Tuning a nanobody against the ribosomal silencing factor RsfS

The starting design is a nanobody that lays all three binding loops across the strands and neighbouring loops and helices of RsfS, a ribosomal silencing factor from Gammaproteobacteria.

Target sequence: MAALVVAAVDDRKGVDPVALDVSELTELTDTMVIVTGTSNRHVKAIVDNVLVAAKRSGAEILGTEGREQNDWVLIDLADVVVHVMSTEARRFYDLERLWEQPEQSVGQASASKAGAQDGSLSH

Starting nanobody: QLQLVESGGGLVQAGGSMRLSCAASGSIKYFLMGWHRQAPGKQRELVAAIFFGATNYDDSVKGRFTISRDNTKNTVYLQMNSLKVEDTAVYYCARGGYSSSKGPYWGQGTQVTVSS

A model of the two together, with the target as the first chain:
């Protein structure tokens, strides 16, 4: 699934895609794929292609969030969770740091009025 | 419209424990959930956050507080142990969004008072 998602992202020229193995950090998924779209339209194009590719492979789409604005879109494909984010959203939330190195995420959850970002203190 | 209702606050002696709950009227599974607090005369600050199984804590509560969630009950918890007088505050539940143009949803808050 992760390889299929990365291919669909690359087909729509997603910017700076990363795939993070989070199976040791959370029980909810095995892989996080994070990619940047340069505009709301580009985010939508990437999202649409990932959904088409997942559907053609017979994968179940367990859920999506954020498709109304295409600023940050989450796609739950069970063993893979996909984050398609604008440059600003990706920079602000810094999701990669939450999953890669817990010590780097400590105190970096933005304590702003817009809500919190998280980091890992669990196993 | 989403509603967040905090409960479980009250008066507790220093060194004691307390568990806060935040019941949401809608799904929380895919959302950043957090506990914030505001002490008298201070700005609201993040205490703990949980997103998709990953957790983060303010340094002042690390090792003493534990955030958790039950997606089937749409509820977030904050277990507070080894409470200190400086933990006295109104505690707010928040749910983040997926749009930079919309702020988080906030609960009404629950008072936690730690007496010496």
């Amino acid at each position: 699934m992760a390889a299929l998602v990365v291919a669909a992202v690359d087909d729509r020229k997603g910017v700076d895609p990363v795939a993070l193995d989070v199976s040791e950090l959370t029980e909810l998924t095995d892989t996080m794929v994070i990619v940047t779209g340069t505009s709301n339209r580009h985010v939508k194009a990437i999202v649409d292609n990932v959904l088409v590719a997942a559907k053609r492979s017979g994968a179940e789409i367990l859920g999506t969030e954020g498709r109304e604005q295409n600023d940050w879109v989450l796609i739950d494909l069970a063993d893979v969770v996909v984050h398609v984010m604008s440059t600003e959203a990706r920079r602000f939330y810094d999701l990669e740091r939450l999953w890669e190195q817990p010590e780097q995420s400590v105190g970096q959850a933005s304590a702003s009025k817009a809500g919190a970002q998280d980091g890992s203190l669990s196993h | 419209q989403l509603q967040l209702v905090e409960s479980g606050g009250g008066l507790v002696q220093a060194g004691g424990s307390m568990r806060l709950s935040c019941a949401a009227s809608g799904s929380i599974k895919y959302f950043l959930m957090g506990w914030h607090r505001q002490a008298p005369g201070k700005q609201r600050e993040l205490v703990a956050a949980i997103f998709f199984g990953a957790t983060n804590y303010d340094d002042s509560v690390k090792g003493r507080f534990t955030i958790s969630r039950d997606n089937t009950k749409n509820t977030v918890y904050l277990q507070m142990n080894s409470l200190k007088v400086e933990d006295t505050a109104v505690y707010y539940c928040a749910r983040g969004g997926y749009s930079s143009s919309k702020g988080p949803y906030w609960g009404q808050g629950t008072q936690v008072t730690v007496s010496s």

Numbering runs sequentially along each chain, without an antibody scheme. In the binder's CDR1, Lys29 and Tyr30 engage target Asp76, while Phe31 rests on target Glu65. In CDR2, Phe51 and Phe52 cover a largely hydrophobic patch. In CDR3, Tyr98 lies against target Trp72 and Leu74, and Ser100 hydrogen-bonds to target Asp71.

Nothing here is measured: the structures are predictions, and every outcome comes from comparing computed interfaces. Each trial starts from the current lead, and its changes carry forward only if it becomes the new lead.

What happens when the binder takes Tyr30Phe, Phe51Tyr, Ser100Pro and Lys102Glu together? It is predicted to bind far worse, and cannot be placed reliably on the target. The changes remove the hydroxyls that bond to target Asp76 and Asp71, which may matter, but no single change can be blamed.

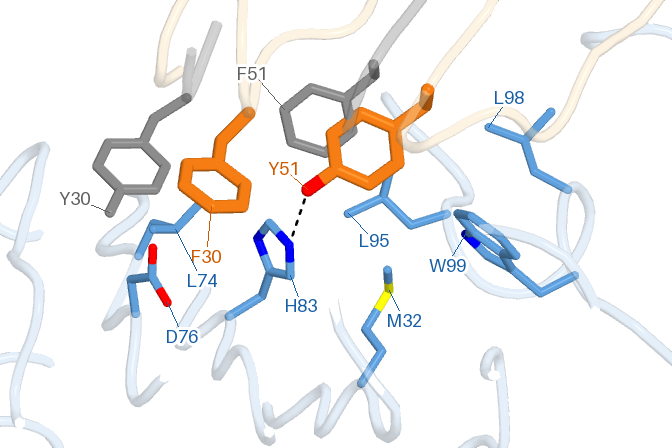
Phe51Tyr and Tyr30Phe, with old side chains in gray, new ones in orange, and target residues including Asp76 and His83 in blue. Dashes in these pictures mark polar contacts in a single prediction; only those that persist from model to model count as bonds in the text.

How does Phe52Leu fare alone? It is predicted to impair binding severely, leaving the pose uncertain. The original ring nestles among target Leu28, Thr29, Met32, Val81 and Trp99. Leucine is also hydrophobic, but probably too small to fill that space.

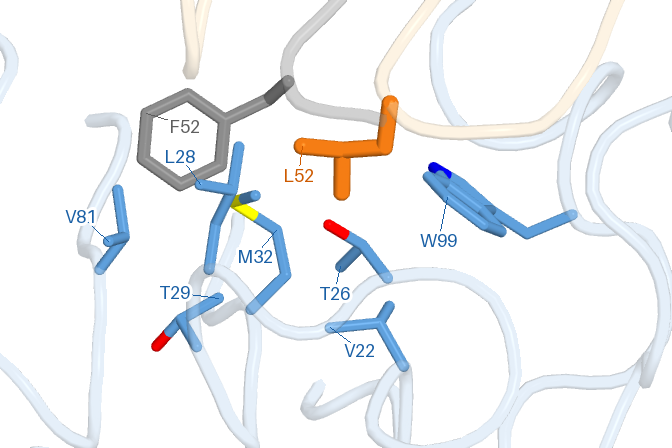
Phe52Leu among target Leu28, Met32, Val81 and Trp99.

And if Phe52Leu is paired with Tyr98Val? This design is also predicted to bind far worse, with no dependable pose. Valine is unlikely to span target Glu65, Gly66, Trp72 and Leu74 as tyrosine does, although Phe52Leu alone could account for the result.

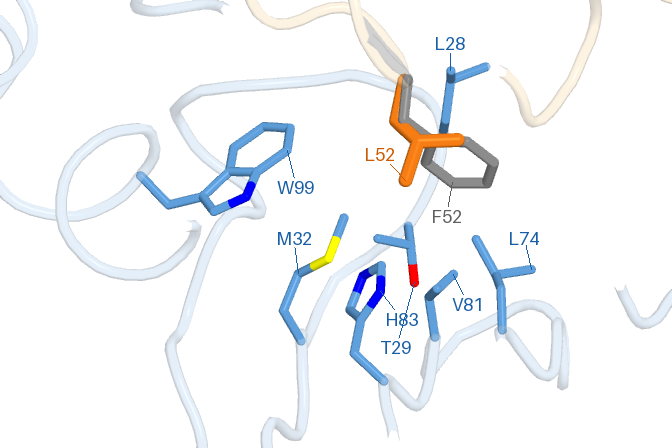
Phe52Leu laid onto the earlier pose, near target Leu28, Met32 and Trp99.

What about Tyr30Phe, Phe31Tyr, Phe51Tyr and Phe52Leu? The combination is predicted to bind worse. In a shifted pose, Tyr31 and Tyr51 hydrogen-bond to target Glu65 and His83, respectively. However, Phe30 lacks the bond to target Asp76, and Leu52 touches only target Thr26 and Trp99. The new polar contacts apparently fail to repay those losses.

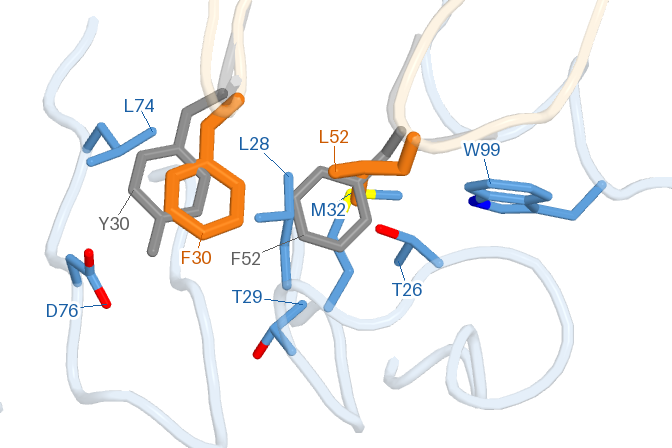
Tyr30Phe and Phe52Leu near target Thr26, Asp76 and Trp99, with the old binder laid onto the new pose.

What does Phe31Tyr do by itself? It is predicted to impair binding greatly. Phe31 leans on target Glu65, and although a tyrosine bonds to that residue in the previous trial, here no reliable pose emerges. The contacts do not explain so large an effect.

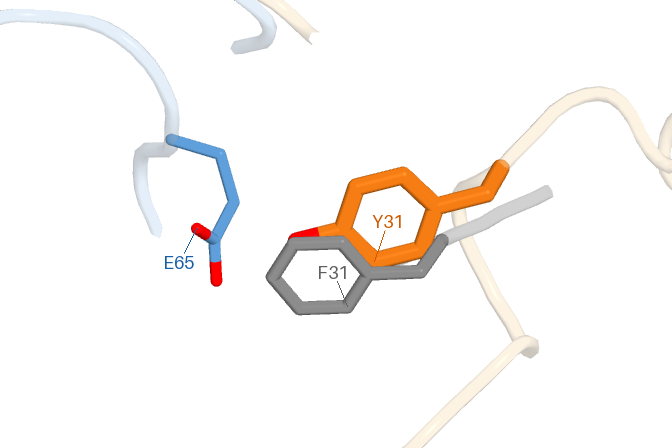
Phe31Tyr beside target Glu65.

How does the interface respond to Ser100Arg in CDR3? The design is predicted to bind better and becomes the current lead. Arginine replaces serine's hydrogen bonds to target Asp71 with a salt bridge, and stretches along target helix residues Glu88, Ala89, Phe92 and Tyr93. Its charge and reach plausibly suit this acidic, partly aromatic surface. Binder Asn56 also gains a hydrogen bond to the backbone of target Gly107.

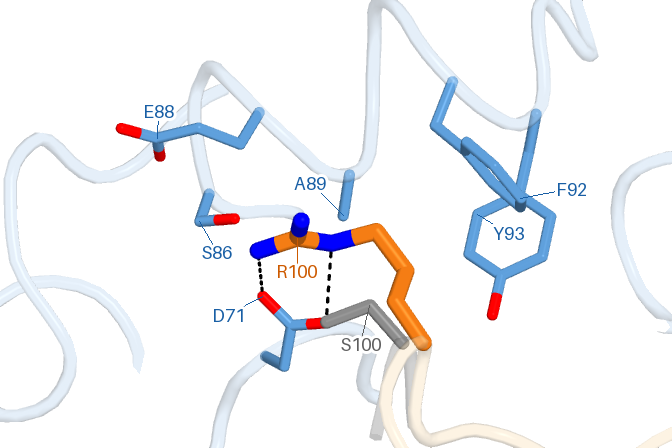
Ser100Arg with target Asp71, Glu88, Phe92 and Tyr93.

What follows from Gly97Pro in the same loop? The nanobody is predicted to bind far worse, and its placement becomes unclear. Gly97 only grazes target Trp72, Tyr93 and Gln117, so the cost may come from proline restricting the backbone in this version of the loop.

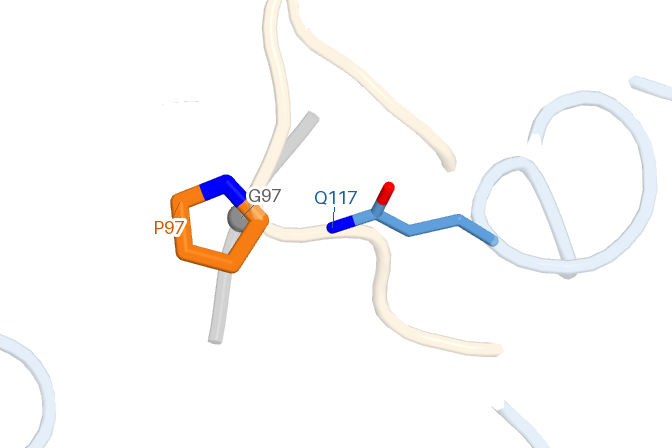
Gly97Pro laid onto the earlier pose, near target Gln117.

What if Gly97Pro comes with Arg100Pro? Together they are predicted to impair binding heavily, again without a trustworthy pose. The side chain that pairs with target Asp71 is gone, but its share is unclear because Gly97Pro is already costly in this lead.

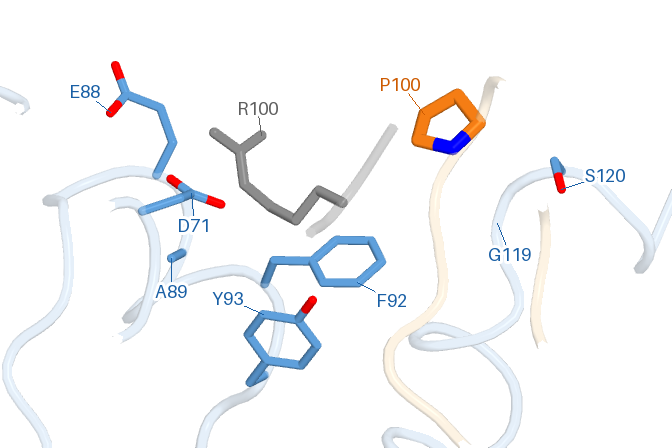
Arg100Pro laid onto the earlier pose, near target Asp71, Glu88 and Tyr93.

How does Phe51His in CDR2 compare? It is predicted to bind far worse. Phenylalanine contacts target Trp72, His83, Leu95 and Trp99, whereas histidine keeps only Leu95 as the binder shifts. A smaller, more polar ring seems poorly suited to this hydrophobic cluster.

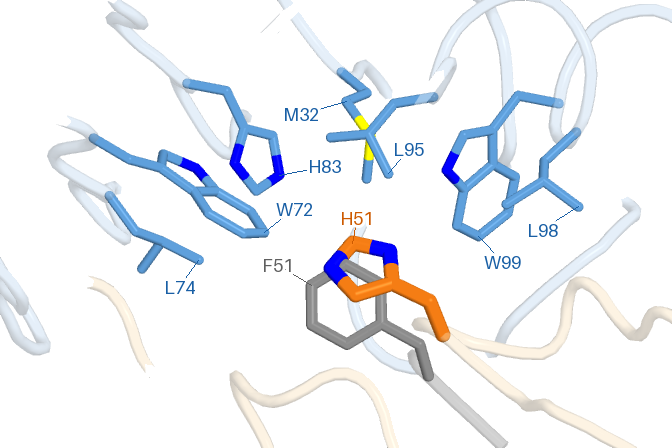
Phe51His among target Trp72, His83, Leu95 and Trp99.

And Phe51His alongside Gly53Thr, Asn56Leu and Gly103Glu? This set is predicted to bind far worse too, and yields no convincing pose. Leucine cannot make Asn56's hydrogen bond to target Gly107, and both glycines had only marginal contact. Phe51His may be sufficient to explain the loss.

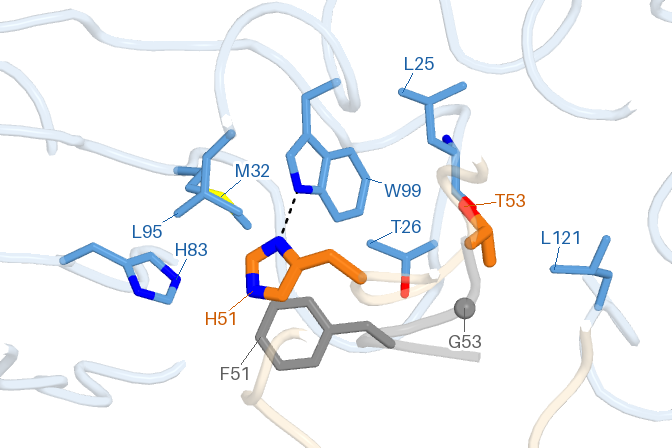
Phe51His and Gly53Thr near target Leu25, Thr26, His83 and Trp99.

What comes of combining Lys29Leu, Gly96Tyr, Gly97Pro and Arg100Pro? They are predicted to improve binding, and this design becomes the current lead. The pose shifts, and position 29 trades its salt bridge with target Asp76 for hydrophobic contact with target Leu28. Tyr96 just brushes target Leu121, the backbone of Pro97 hydrogen-bonds to target Tyr93, and Pro100 keeps the helix contacts while binder Ser99 bonds to target Asp71. Since the same prolines fared badly before, Lys29Leu, Gly96Tyr or both presumably allow an arrangement that accommodates them.

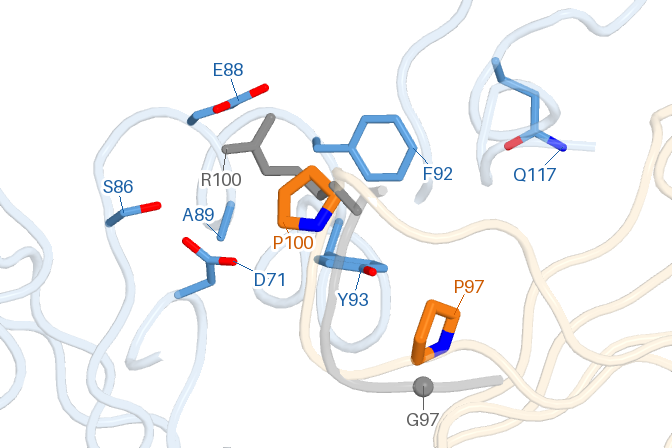
Arg100Pro and Gly97Pro with target Asp71, Phe92 and Tyr93.

Where do Ala54Gly and Pro100Ser take the design? It is predicted to bind better, and takes over as the current lead. Ser100 restores its hydrogen bonds to target Asp71, while binder Ser99 lets go of that residue. Gly54 gives up most of alanine's contact with target Leu98 and Trp99, but the pose moves and the backbones of binder Phe51 and Phe52 now bond to Trp99. Glycine may let CDR2 settle closer, though neither change is tested alone.

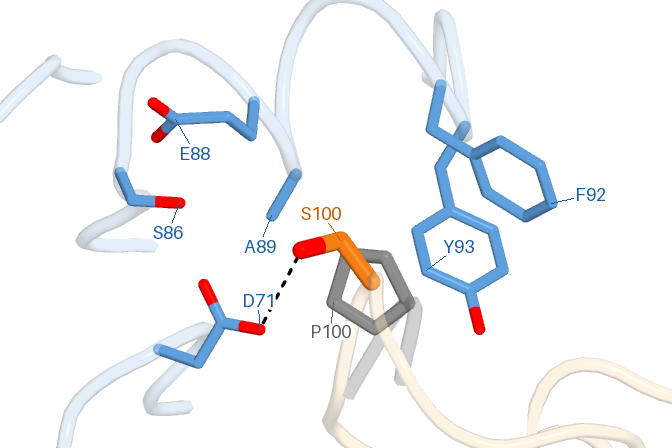
Pro100Ser near target Asp71, Glu88 and Ala89.

What is the effect of Phe31Leu with Phe52Leu? The pair is predicted to impair binding. Leu31 has no lasting hold on target Glu65, and Leu52 retains target Leu28 and Met32 but loses Leu74 and Val81. Both leucines appear to lack the reach of the rings.

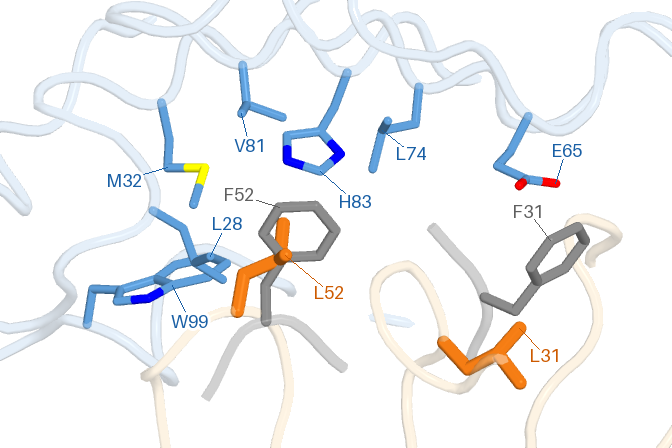
Phe52Leu and Phe31Leu with target Leu28, Met32, Glu65 and Val81.

How does Tyr98Trp turn out? The variant is predicted to bind far worse. Tryptophan keeps the same target neighbours and even adds a backbone hydrogen bond with target Trp72, but the binder shifts and its Phe31 leaves target Glu65. The bulkier ring may disturb the fit, though the contacts hardly explain the size of the drop.

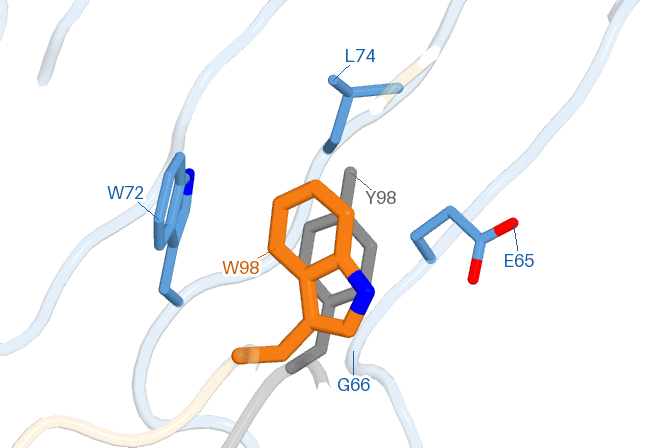
Tyr98Trp against target Glu65, Gly66, Trp72 and Leu74.

What about Ser99Met next door? It is predicted to impair binding. Methionine still touches target Gln69 but loses serine's hydrogen bond to it. As the pose shifts, binder Phe51 and Phe52 also lose their backbone bonds to target Trp99, suggesting that a small polar residue here helps seat the wider interface.

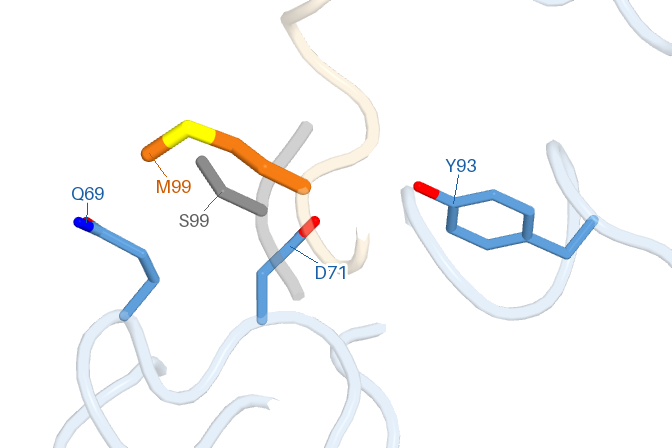
Ser99Met near target Gln69, Asp71 and Tyr93.

What does Phe31Val bring? This nanobody is predicted to bind worse. The short, branched valine makes no stable target contact where phenylalanine met target Glu65. Some contacts form elsewhere, but binder Phe51 loses target Leu95 and Phe52 loses target Leu74, so the ring may help steady its neighbours.

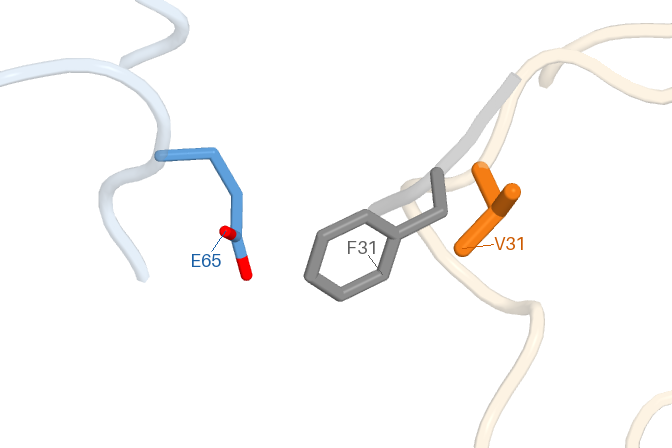
Phe31Val beside target Glu65.

How do Tyr30Phe, Phe51Tyr, Tyr98Gly and Ser100Pro act together? They are predicted to impair binding sharply, and no pose can be trusted. Removing the Tyr98 ring and the hydroxyls facing target Asp76 and Asp71 is a plausible cause, but the effects cannot be separated.

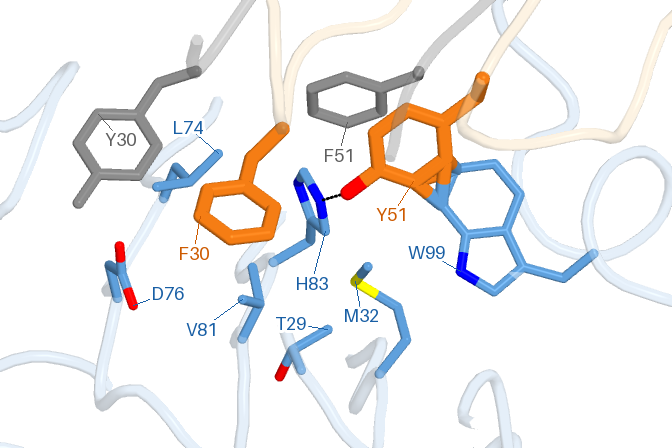
Phe51Tyr and Tyr30Phe with target Leu74, Asp76, His83 and Trp99.

What happens with Leu32Met, Phe52Leu, Pro97Ile and Ser101Tyr? The design is predicted to bind far worse, with its position unresolved. In the current lead, Leu32 and Pro97 both engage target Tyr93, while Ser101 only skims target Asp71. Phe52Leu is a likely contributor, given its earlier effect alone.

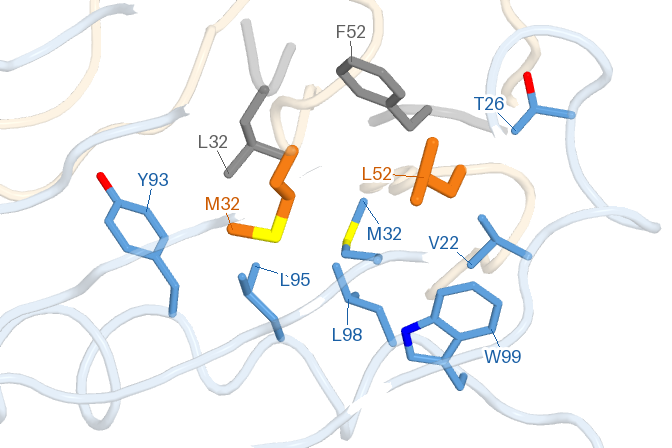
Phe52Leu and Leu32Met near target Met32, Tyr93 and Trp99.

The best design overall is the lead produced by Ala54Gly and Pro100Ser, and it is predicted to bind far better than the start. It carries Lys29Leu, Ala54Gly, Gly96Tyr and Gly97Pro, with position 100 back at serine.

Final nanobody: QLQLVESGGGLVQAGGSMRLSCAASGSILYFLMGWHRQAPGKQRELVAAIFFGGTNYDDSVKGRFTISRDNTKNTVYLQMNSLKVEDTAVYYCARYPYSSSKGPYWGQGTQVTVSS

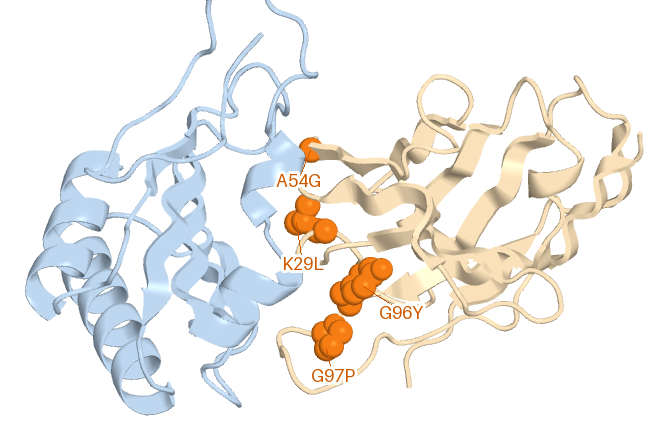
The final complex, with the target in pale blue, the binder in pale orange and side chains that differ from the start as orange spheres.

Against RsfS, the predictions favor an aromatic core of closely fitted size. Binder Phe51 and Phe52 cover the hydrophobic surface around target Met32, Trp72, Val81 and Trp99, while binder Tyr30, Phe31 and Tyr98 gather around target Glu65. At the edges they favor hydrogen bonding, from Tyr30 to target Asp76, Ser99 to target Gln69 and Ser100 to target Asp71. Arginine also suits position 100 in the original loop.

They also favor Leu29, Gly54, Tyr96 and Pro97 in the binder, though only combinations support these, and Pro97 introduced alone is predicted to impair binding greatly. They argue against shrinking the rings at binder positions 31 and 52, making those at 31 and 51 more polar, enlarging Tyr98, or putting methionine in place of Ser99.